User: What is the target here, and where does the minibinder sit on it?

Target sequence: MIYGRCAACKSQRRRCPSDCIFSPYFPANDPQRFAYVHKIYGGSNVGKMLQQLPEYVRDQAVNTLYLEAQCRIQDPVYGCVGIVSKLYQQIHDAEVELAKIQTQIACLQNQQFEVESNFNVLSTIEAESNLNFLQSQSNSMEQFQWPNHVPNLFN

Starting binder sequence: MKKMTYEEFKDRFYEILDNAKTVEELFRGYGEIVTRVIQSNDKETFIKINDFFEMFMMRAIILAEEEKQ

In silico complex, binder last:
């Protein structure tokens, strides 16, 4: 019966029954998967957990336990919780930086709007001064007149 | 920065579990409180809260499956 045993039953030196709770999730061709999970959690606890979960999530649950076990073996202090915190901090820092850039863009847009508004006022004043000068000259030459429609301040 | 005690973490964690409706909401809530503990450099509190990771992951799996449907 050695050839038909899942990794869990192989590791525990047991025969693998046809209704083995571990067999679908701990294949014989990946013994490291059970070895890590067993080292951190123990086979009995993993079995109890699987029995309490709906079947459709059990494979993902074992994948998650395997990842957590790998993390705890390599970094007992922080493990996967450290990874979550690092990702959270990266997202938070990126969002803070985005908000700063958005604020800077809004400030620059407002400053540019003020500069453009002041330039338009100055251009209007300059055009009116030139027009008053030209009207002073054209009062000597009464035949020159612009058609009166919406003023064209650029000519 | 105010340190987060184990009891504050526990209360906030269960509030997050009850209120989060998406994986993103769950992750952001859990990520915030574990980051506060890690940044406080309080190893004793970190060891105590480490057991909540499994609950977080099981809830995330359930929420992710519900979002696919």
């Amino acid at each position: 019966m050695i050839y038909g045993r899942c990794a869990a039953c192989k590791s525990q030196r047991r025969r693998c029954p046809s209704d083995c709770i571990f067999s679908p999730y701990f294949p014989a061709n990946d013994p490291q998967r059970f070895a890590y999970v067993h080292k951190i959690y123990g086979g009995s606890n993993v079995g109890k957990m699987l029995q309490q979960l709906p079947e459709y999530v059990r494979d993902q649950a074992v994948n998650t336990l395997y990842l957590e076990a790998q993390c705890r073996i390599q970094d007992p202090v922080y493990g996967c919780v450290g990874i979550v915190s690092k990702l959270y901090q990266q997202i938070h820092d990126a969002e803070v930086e985005l908000a700063k850039i958005q604020t800077q863009i809004a400030c620059l847009q407002n400053q540019q709007f003020e500069v453009e508004s002041n330039f338009n006022v100055l251009s209007t004043i300059e055009a009116e001064s030139n027009l008053n000068f030209l009207q002073s000259q054209s009062n000597s030459m009464e035949q020159f007149q612009w058609p009166n429609h919406v003023p064209n301040l650029f000519n | 920065m105010k340190k987060m005690t184990y009891e504050e973490f526990k209360d906030r964690f269960y509030e997050i579990l009850d209120n989060a409706k998406t994986v993103e909401e769950l992750f952001r809530g859990y990520g915030e409180i574990v980051t506060r503990v890690i940044q406080s450099n309080d190893k004793e509190t970190f060891i105590k809260i480490n057991d909540f990771f499994e609950m977080f992951m099981m809830r995330a799996i359930i929420l992710a499956e519900e979002e696919k449907q």

Reply: The target is a LOB domain-containing protein from the legume family, Fabaceae. The site is mostly helical, running from around Tyr56 past Thr64 and Glu68, across a loop bearing Val77 and Tyr78, and along a helix that presents Val81, Val84, Ser85, Tyr88 and Glu95. The 69-residue binder lays its helix 2 along that last stretch, while its helix 3 covers the loop and the earlier part. Every structure and every effect on binding described here is computed, not measured.

User: How does the starting binder fare with Phe46→Ile and Met57→Leu together?

Reply: It ranks far better, and this design becomes the current lead. Both positions lie in helix 3. Ile46 keeps the phenylalanine's contacts with target Val77 and Tyr78 but gives up Val81, while Leu57 meets target Thr64 as methionine does. Binder Lys43 and Ile47 now reach target Val77, and binder Asn50 hydrogen-bonds to its backbone. A smaller residue at 46 may let the helix settle against the loop, though the pair cannot show which substitution is responsible.

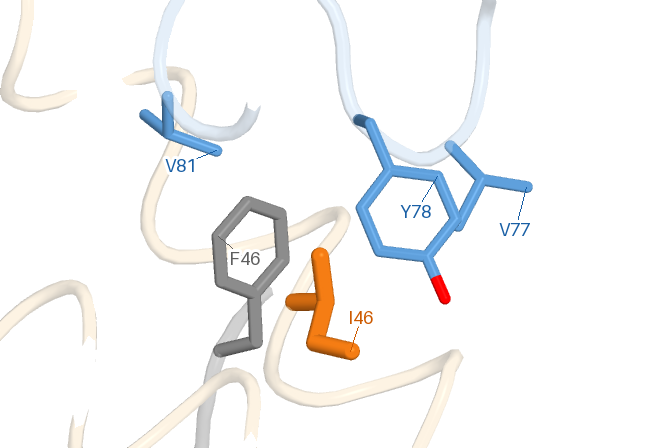
Phe46→Ile beside target Val77, Tyr78 and Val81, with the old side chain gray, the new one orange and target residues blue. Here and below, any dashes link polar atoms that lie close in one sampled model; the text counts only contacts that most of the models share.

User: Building on that, what about Gly31→Tyr?

Reply: Predicted affinity is far lower, so the current lead stands. Gly31, in binder helix 2, only grazes target Val84 and Tyr88. With tyrosine there, the binder cannot be placed reliably, perhaps because the ring has no room between the helices.

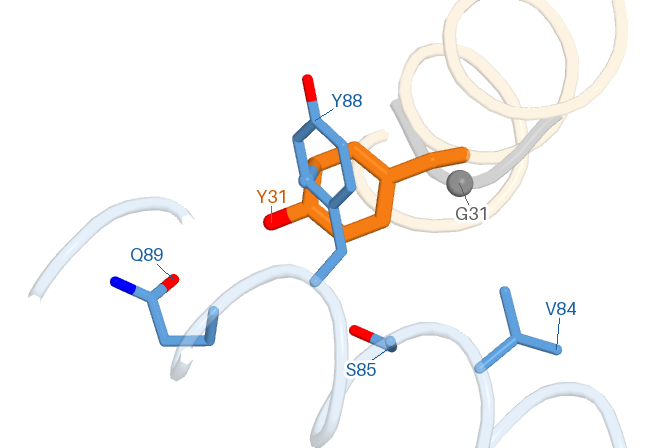
Gly31→Tyr with target Val84, Ser85, Tyr88 and Gln89.

User: And Gly31→Ile?

Reply: This ranks far worse than the current lead. Isoleucine does rest against target Val84 and Tyr88, but binder Phe27 loses target Leu87 and Tyr88, and binder Arg28 loses its salt bridge to target Glu95. The branched side chain seems to wedge that end of helix 2 away.

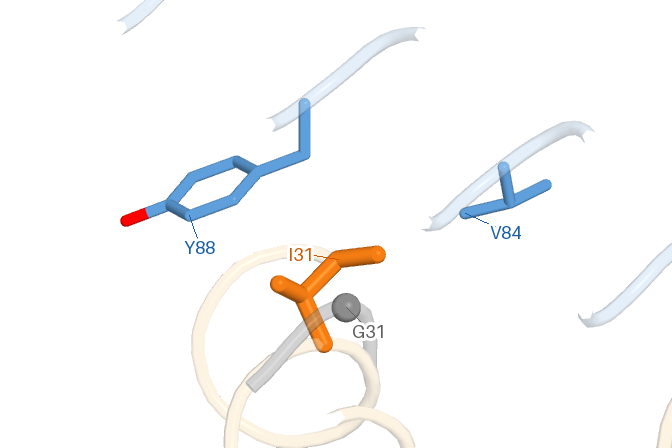
Gly31→Ile with target Val84 and Tyr88.

User: What does Gly31→Trp do?

Reply: It comes out far behind in the prediction, and no dependable binding arrangement emerges. Since tyrosine, isoleucine and tryptophan all fare badly, the likely explanation is that glycine allows a close approach that bulk prevents. Gly31 stays.

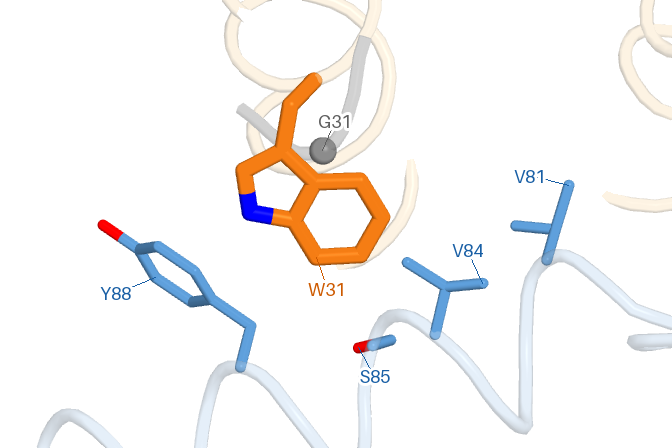
Gly31→Trp with target Val81, Val84, Ser85 and Tyr88.

User: How about Met1→Ile?

Reply: It is predicted to be harmless, with no gain, so it is not kept. Met1, in the binder's opening loop, only brushes target Tyr88, and isoleucine finds no consistent partner. That light touch appears dispensable.

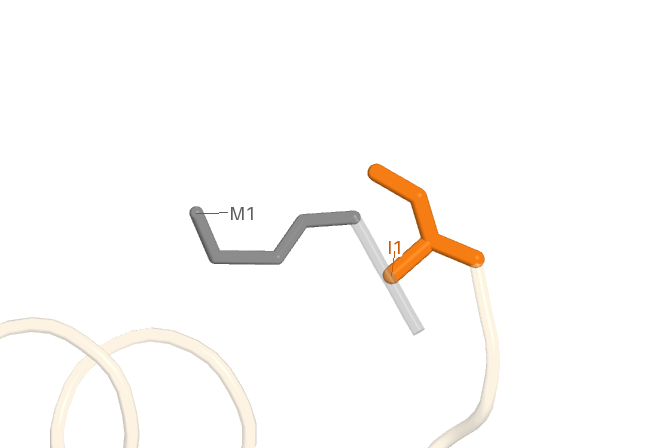
Met1→Ile, with the old binder laid onto the new pose and no target residue near enough to draw.

User: What happens with Glu24→Asn?

Reply: The design ranks about the same, leaving the current lead in place. Glu24, in binder helix 2, has no lasting contact with the target, and asparagine merely skims target Val150, so the charge here seems to matter little.

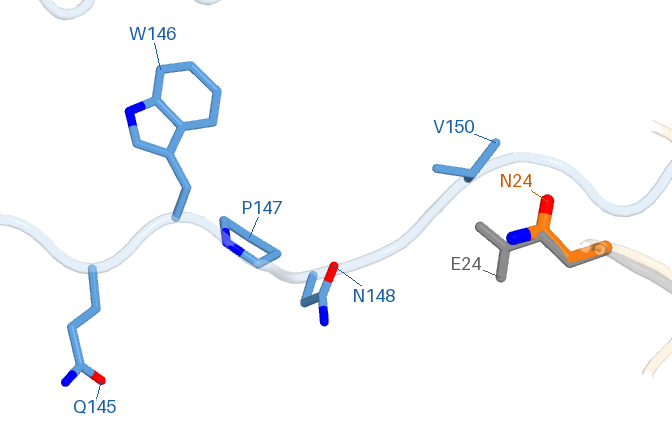
Glu24→Asn with target Gln145, Trp146, Pro147, Asn148 and Val150.

User: And Leu57→Phe?

Reply: Predicted affinity is essentially unchanged, and the current lead keeps leucine. Either side chain lies against target Thr64. The aromatic ring is accommodated but picks up no new partner.

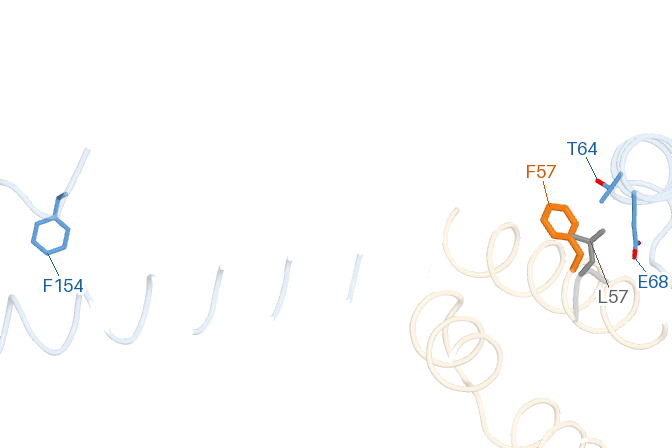
Leu57→Phe with target Thr64, Glu68 and Phe154.

User: How does Arg28→Trp compare?

Reply: It comes out level in the prediction and is not carried forward. This helix 2 position trades a salt bridge with target Glu95 for packing against target Tyr88, Ile91 and Glu95, while binder Glu54 loses touch with target Met49. The broad ring may roughly repay the lost charge pairing.

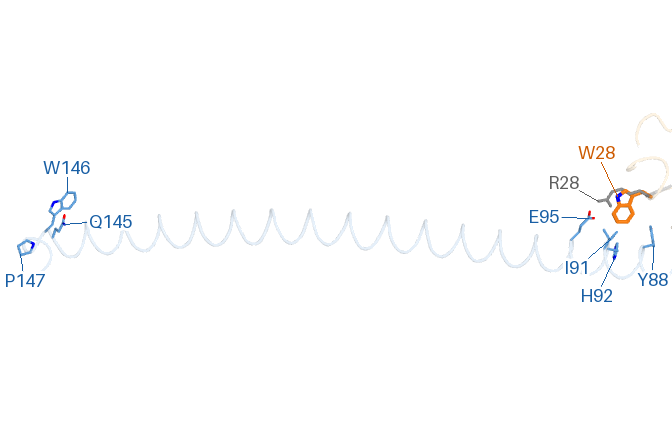
Arg28→Trp with nearby target residues including Tyr88, Ile91, His92 and Glu95.

User: What about Glu54→Pro?

Reply: This is predicted to be helpful, and the design becomes the current lead. Glu54, in binder helix 3, touches target Tyr41 and Met49 but holds its negative charge near target Glu68. Proline keeps the Tyr41 and Met49 contacts and also fits against target Leu65 and Glu68, while binder Asn50 gains target Arg72. Proline usually strains a helix because it lacks a backbone NH, but relief from repulsion and snugger packing plausibly outweigh that here.

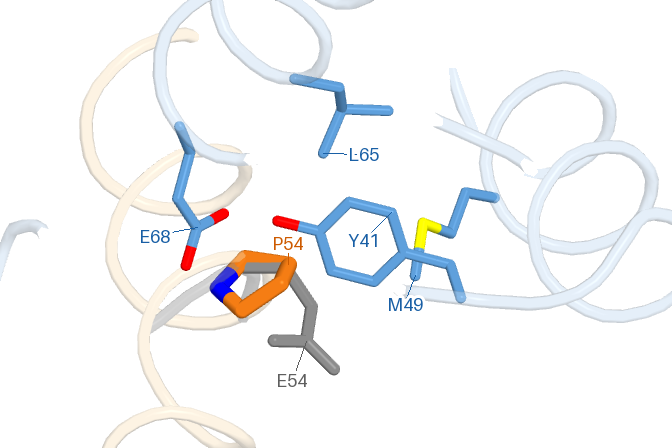
Glu54→Pro with target Tyr41, Met49, Leu65 and Glu68.

User: What does Tyr30→Trp do to that design?

Reply: It ranks lower, so tyrosine stays. Both rings reach from helix 2 to target Val84, but with tryptophan, binder Ile62 loses target Leu53. The larger ring may shift how the binder sits, although the local contacts show no clear cause.

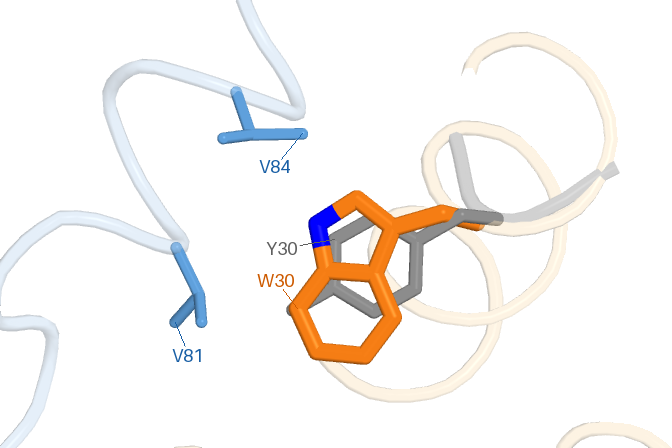
Tyr30→Trp with target Val81 and Val84.

User: And Leu57→His?

Reply: It ranks about level with the current lead and is not adopted. Histidine keeps the contact with target Thr64 and adds a hydrogen bond to target Glu68. Meanwhile, binder Ile61, Ile62 and Glu65 lose target Ala61, Leu53 and Val57, respectively, which may cancel the benefit.

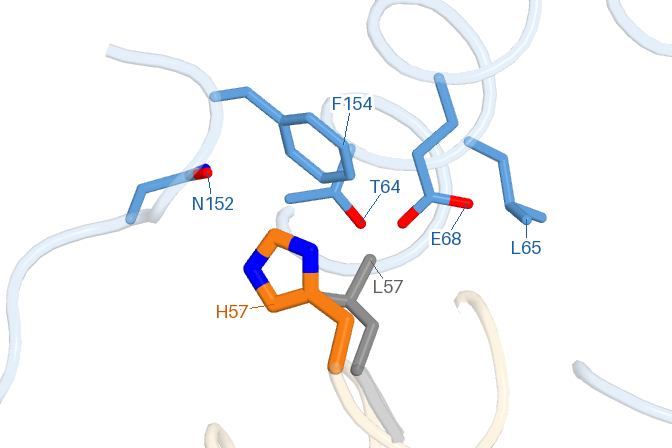
Leu57→His with target Thr64, Leu65, Glu68, Asn152 and Phe154.

User: How do Phe27→Trp and Asn50→Ile fare together?

Reply: The pair is predicted to be very harmful, and neither is kept. In helix 2, Trp27 retains target Leu87, Tyr88 and Ile91 and adds Val84. In helix 3, Ile50 retains target Arg72 and Val81 and lies against Val77 and Tyr78, but its side chain cannot make asparagine's hydrogen bond to the Val77 backbone. Binder Pro54 also loses target Leu65 and Glu68. Covering a backbone polar group without a partner could be costly, but either substitution might cause the drop.

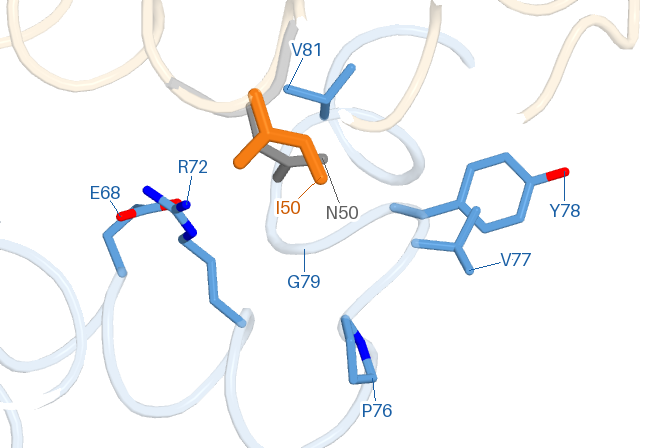
Asn50→Ile with nearby target residues including Arg72, Val77, Tyr78 and Val81.

User: What is the result of Ile38→Arg?

Reply: It ranks far lower than the current lead. Ile38, in binder helix 2, sits against target Tyr78. Arginine keeps that contact and reaches target Ser85, and some packing appears elsewhere, but binder Asn50 loses target Arg72 and binder Met58 loses target Ala61. A charged group is probably hard to accommodate on this largely nonpolar patch.

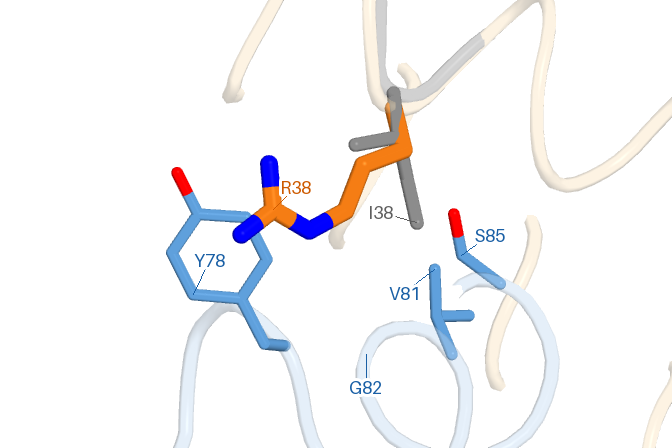
Ile38→Arg with target Tyr78, Val81, Gly82 and Ser85, the old binder laid onto the new pose.

User: How about Lys43→Ile?

Reply: Predicted affinity hardly moves, so lysine remains. Both residues contact target Val77 from helix 3, suggesting that lysine's hydrocarbon stem already supplies what isoleucine offers.

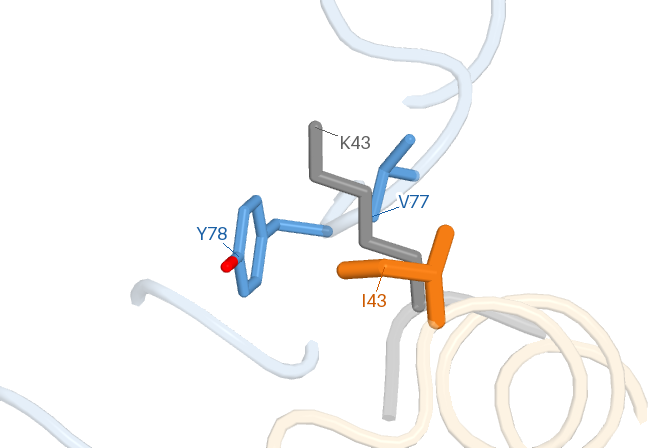
Lys43→Ile with target Val77 and Tyr78.

User: And Ile38→Lys?

Reply: This design comes out behind in the prediction, and isoleucine stays. Lysine extends beyond target Tyr78 to Val81, Gly82 and Ser85, while binder Met58 exchanges target Ala61 for Met49. As with arginine, wider contact apparently fails to pay for drawing a charge partly out of water.

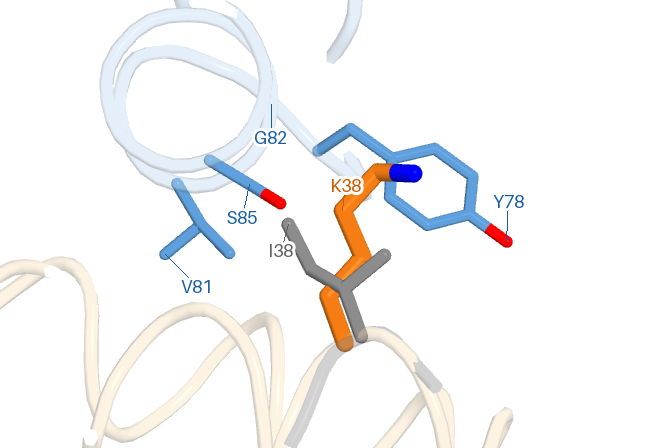
Ile38→Lys with target Tyr78, Val81, Gly82 and Ser85.

User: What about Thr35→Glu combined with Asp51→Glu?

Reply: The combination ranks worse and is set aside. In helix 2, Glu35 preserves threonine's hydrogen bond to target Ser85 and adds contact with target Tyr88. In helix 3, Glu51 loses aspartate's salt bridge to target Arg72 and finds no stable replacement, so the same charge on a longer arm need not make the same interaction. That loss could explain the result, but the two effects are not separated.

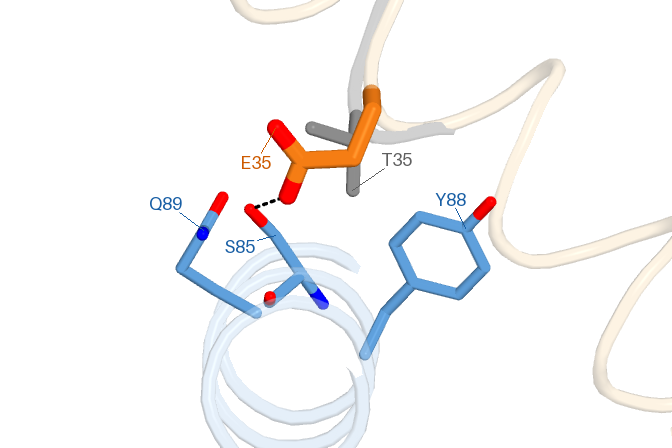
Thr35→Glu with target Ser85, Tyr88 and Gln89.

User: How does Leu57→Met do?

Reply: Predicted affinity is higher, making this the current lead, with the starting residue restored at 57. Methionine meets target Thr64 just as leucine does, and neighboring binder Met58 gains target Met49. Since phenylalanine and histidine only match leucine, a flexible, unbranched chain may help this part of helix 3 settle.

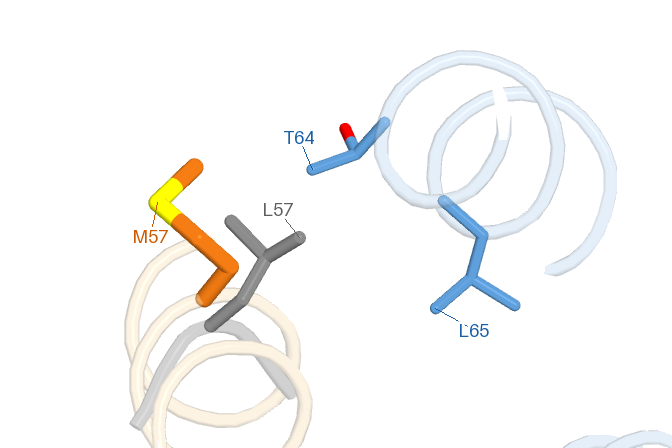
Leu57→Met with target Thr64 and Leu65.

User: And Glu25→Asp?

Reply: It ranks neither better nor worse to any clear degree, so the current lead is unchanged. Neither acidic side chain engages the target consistently from this helix 2 position, which fits the lack of effect.

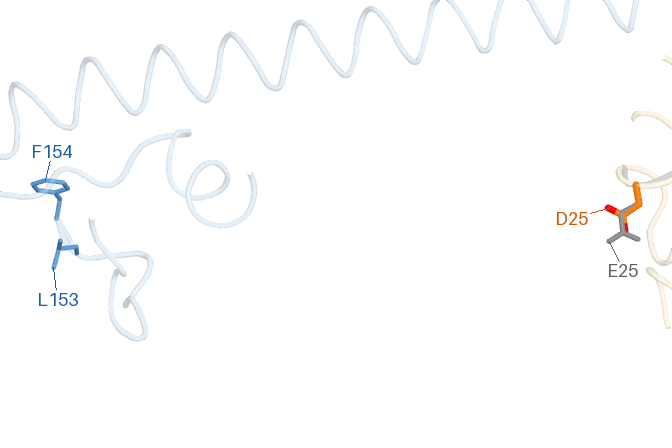
Glu25→Asp with target Leu153 and Phe154.

User: Which design is best overall?

Reply: It is the one carrying Phe46→Ile and Glu54→Pro, with methionine back at 57. It ranks far better than the starting binder, and its interface is predicted with confidence.

Its sequence is: MKKMTYEEFKDRFYEILDNAKTVEELFRGYGEIVTRVIQSNDKETIIKINDFFPMFMMRAIILAEEEKQ

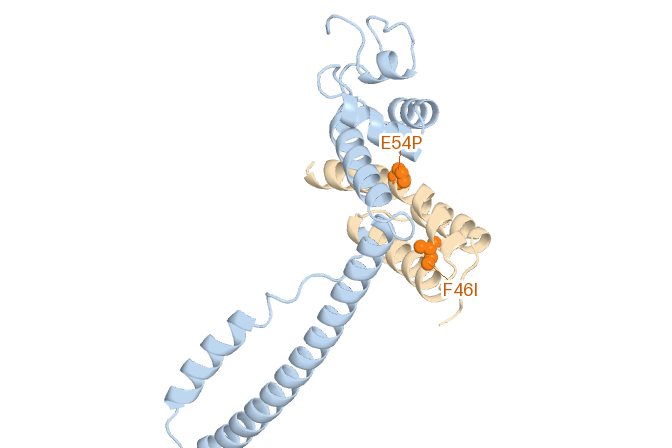
The whole final complex, with the target pale blue, the binder pale orange and side chains that differ from the start as orange spheres.

User: So what does this target want from a binder?

Reply: The predictions favor a close-fitting, largely nonpolar face across two helices. On binder helix 2, Phe27 covers target Leu87, Tyr88 and Ile91, while binder Tyr30, Val34 and Ile38 cover target Val84, Val81 and Tyr78. Glycine is preferred at 31, and binder Thr35 supplies a hydrogen bond to target Ser85. Position 28 accepts either a salt-bridging arginine or a broad tryptophan.

On binder helix 3, the favored design has isoleucine at 46 against the target's Val77–Tyr78 loop, compact and uncharged proline at 54 beside target Glu68, and methionine at 57 over target Thr64, with binder Phe53, Met58 and Ile61 extending the nonpolar face. It also retains binder Asn50's bond to the loop backbone and binder Asp51's salt bridge to target Arg72, though neither is examined alone.

The predictions argue against bulk at binder position 31, positive charge at 38, tryptophan at 30 and glutamate at 54. They favor side chains that suit the available space and polarity over ones that simply touch more of the target.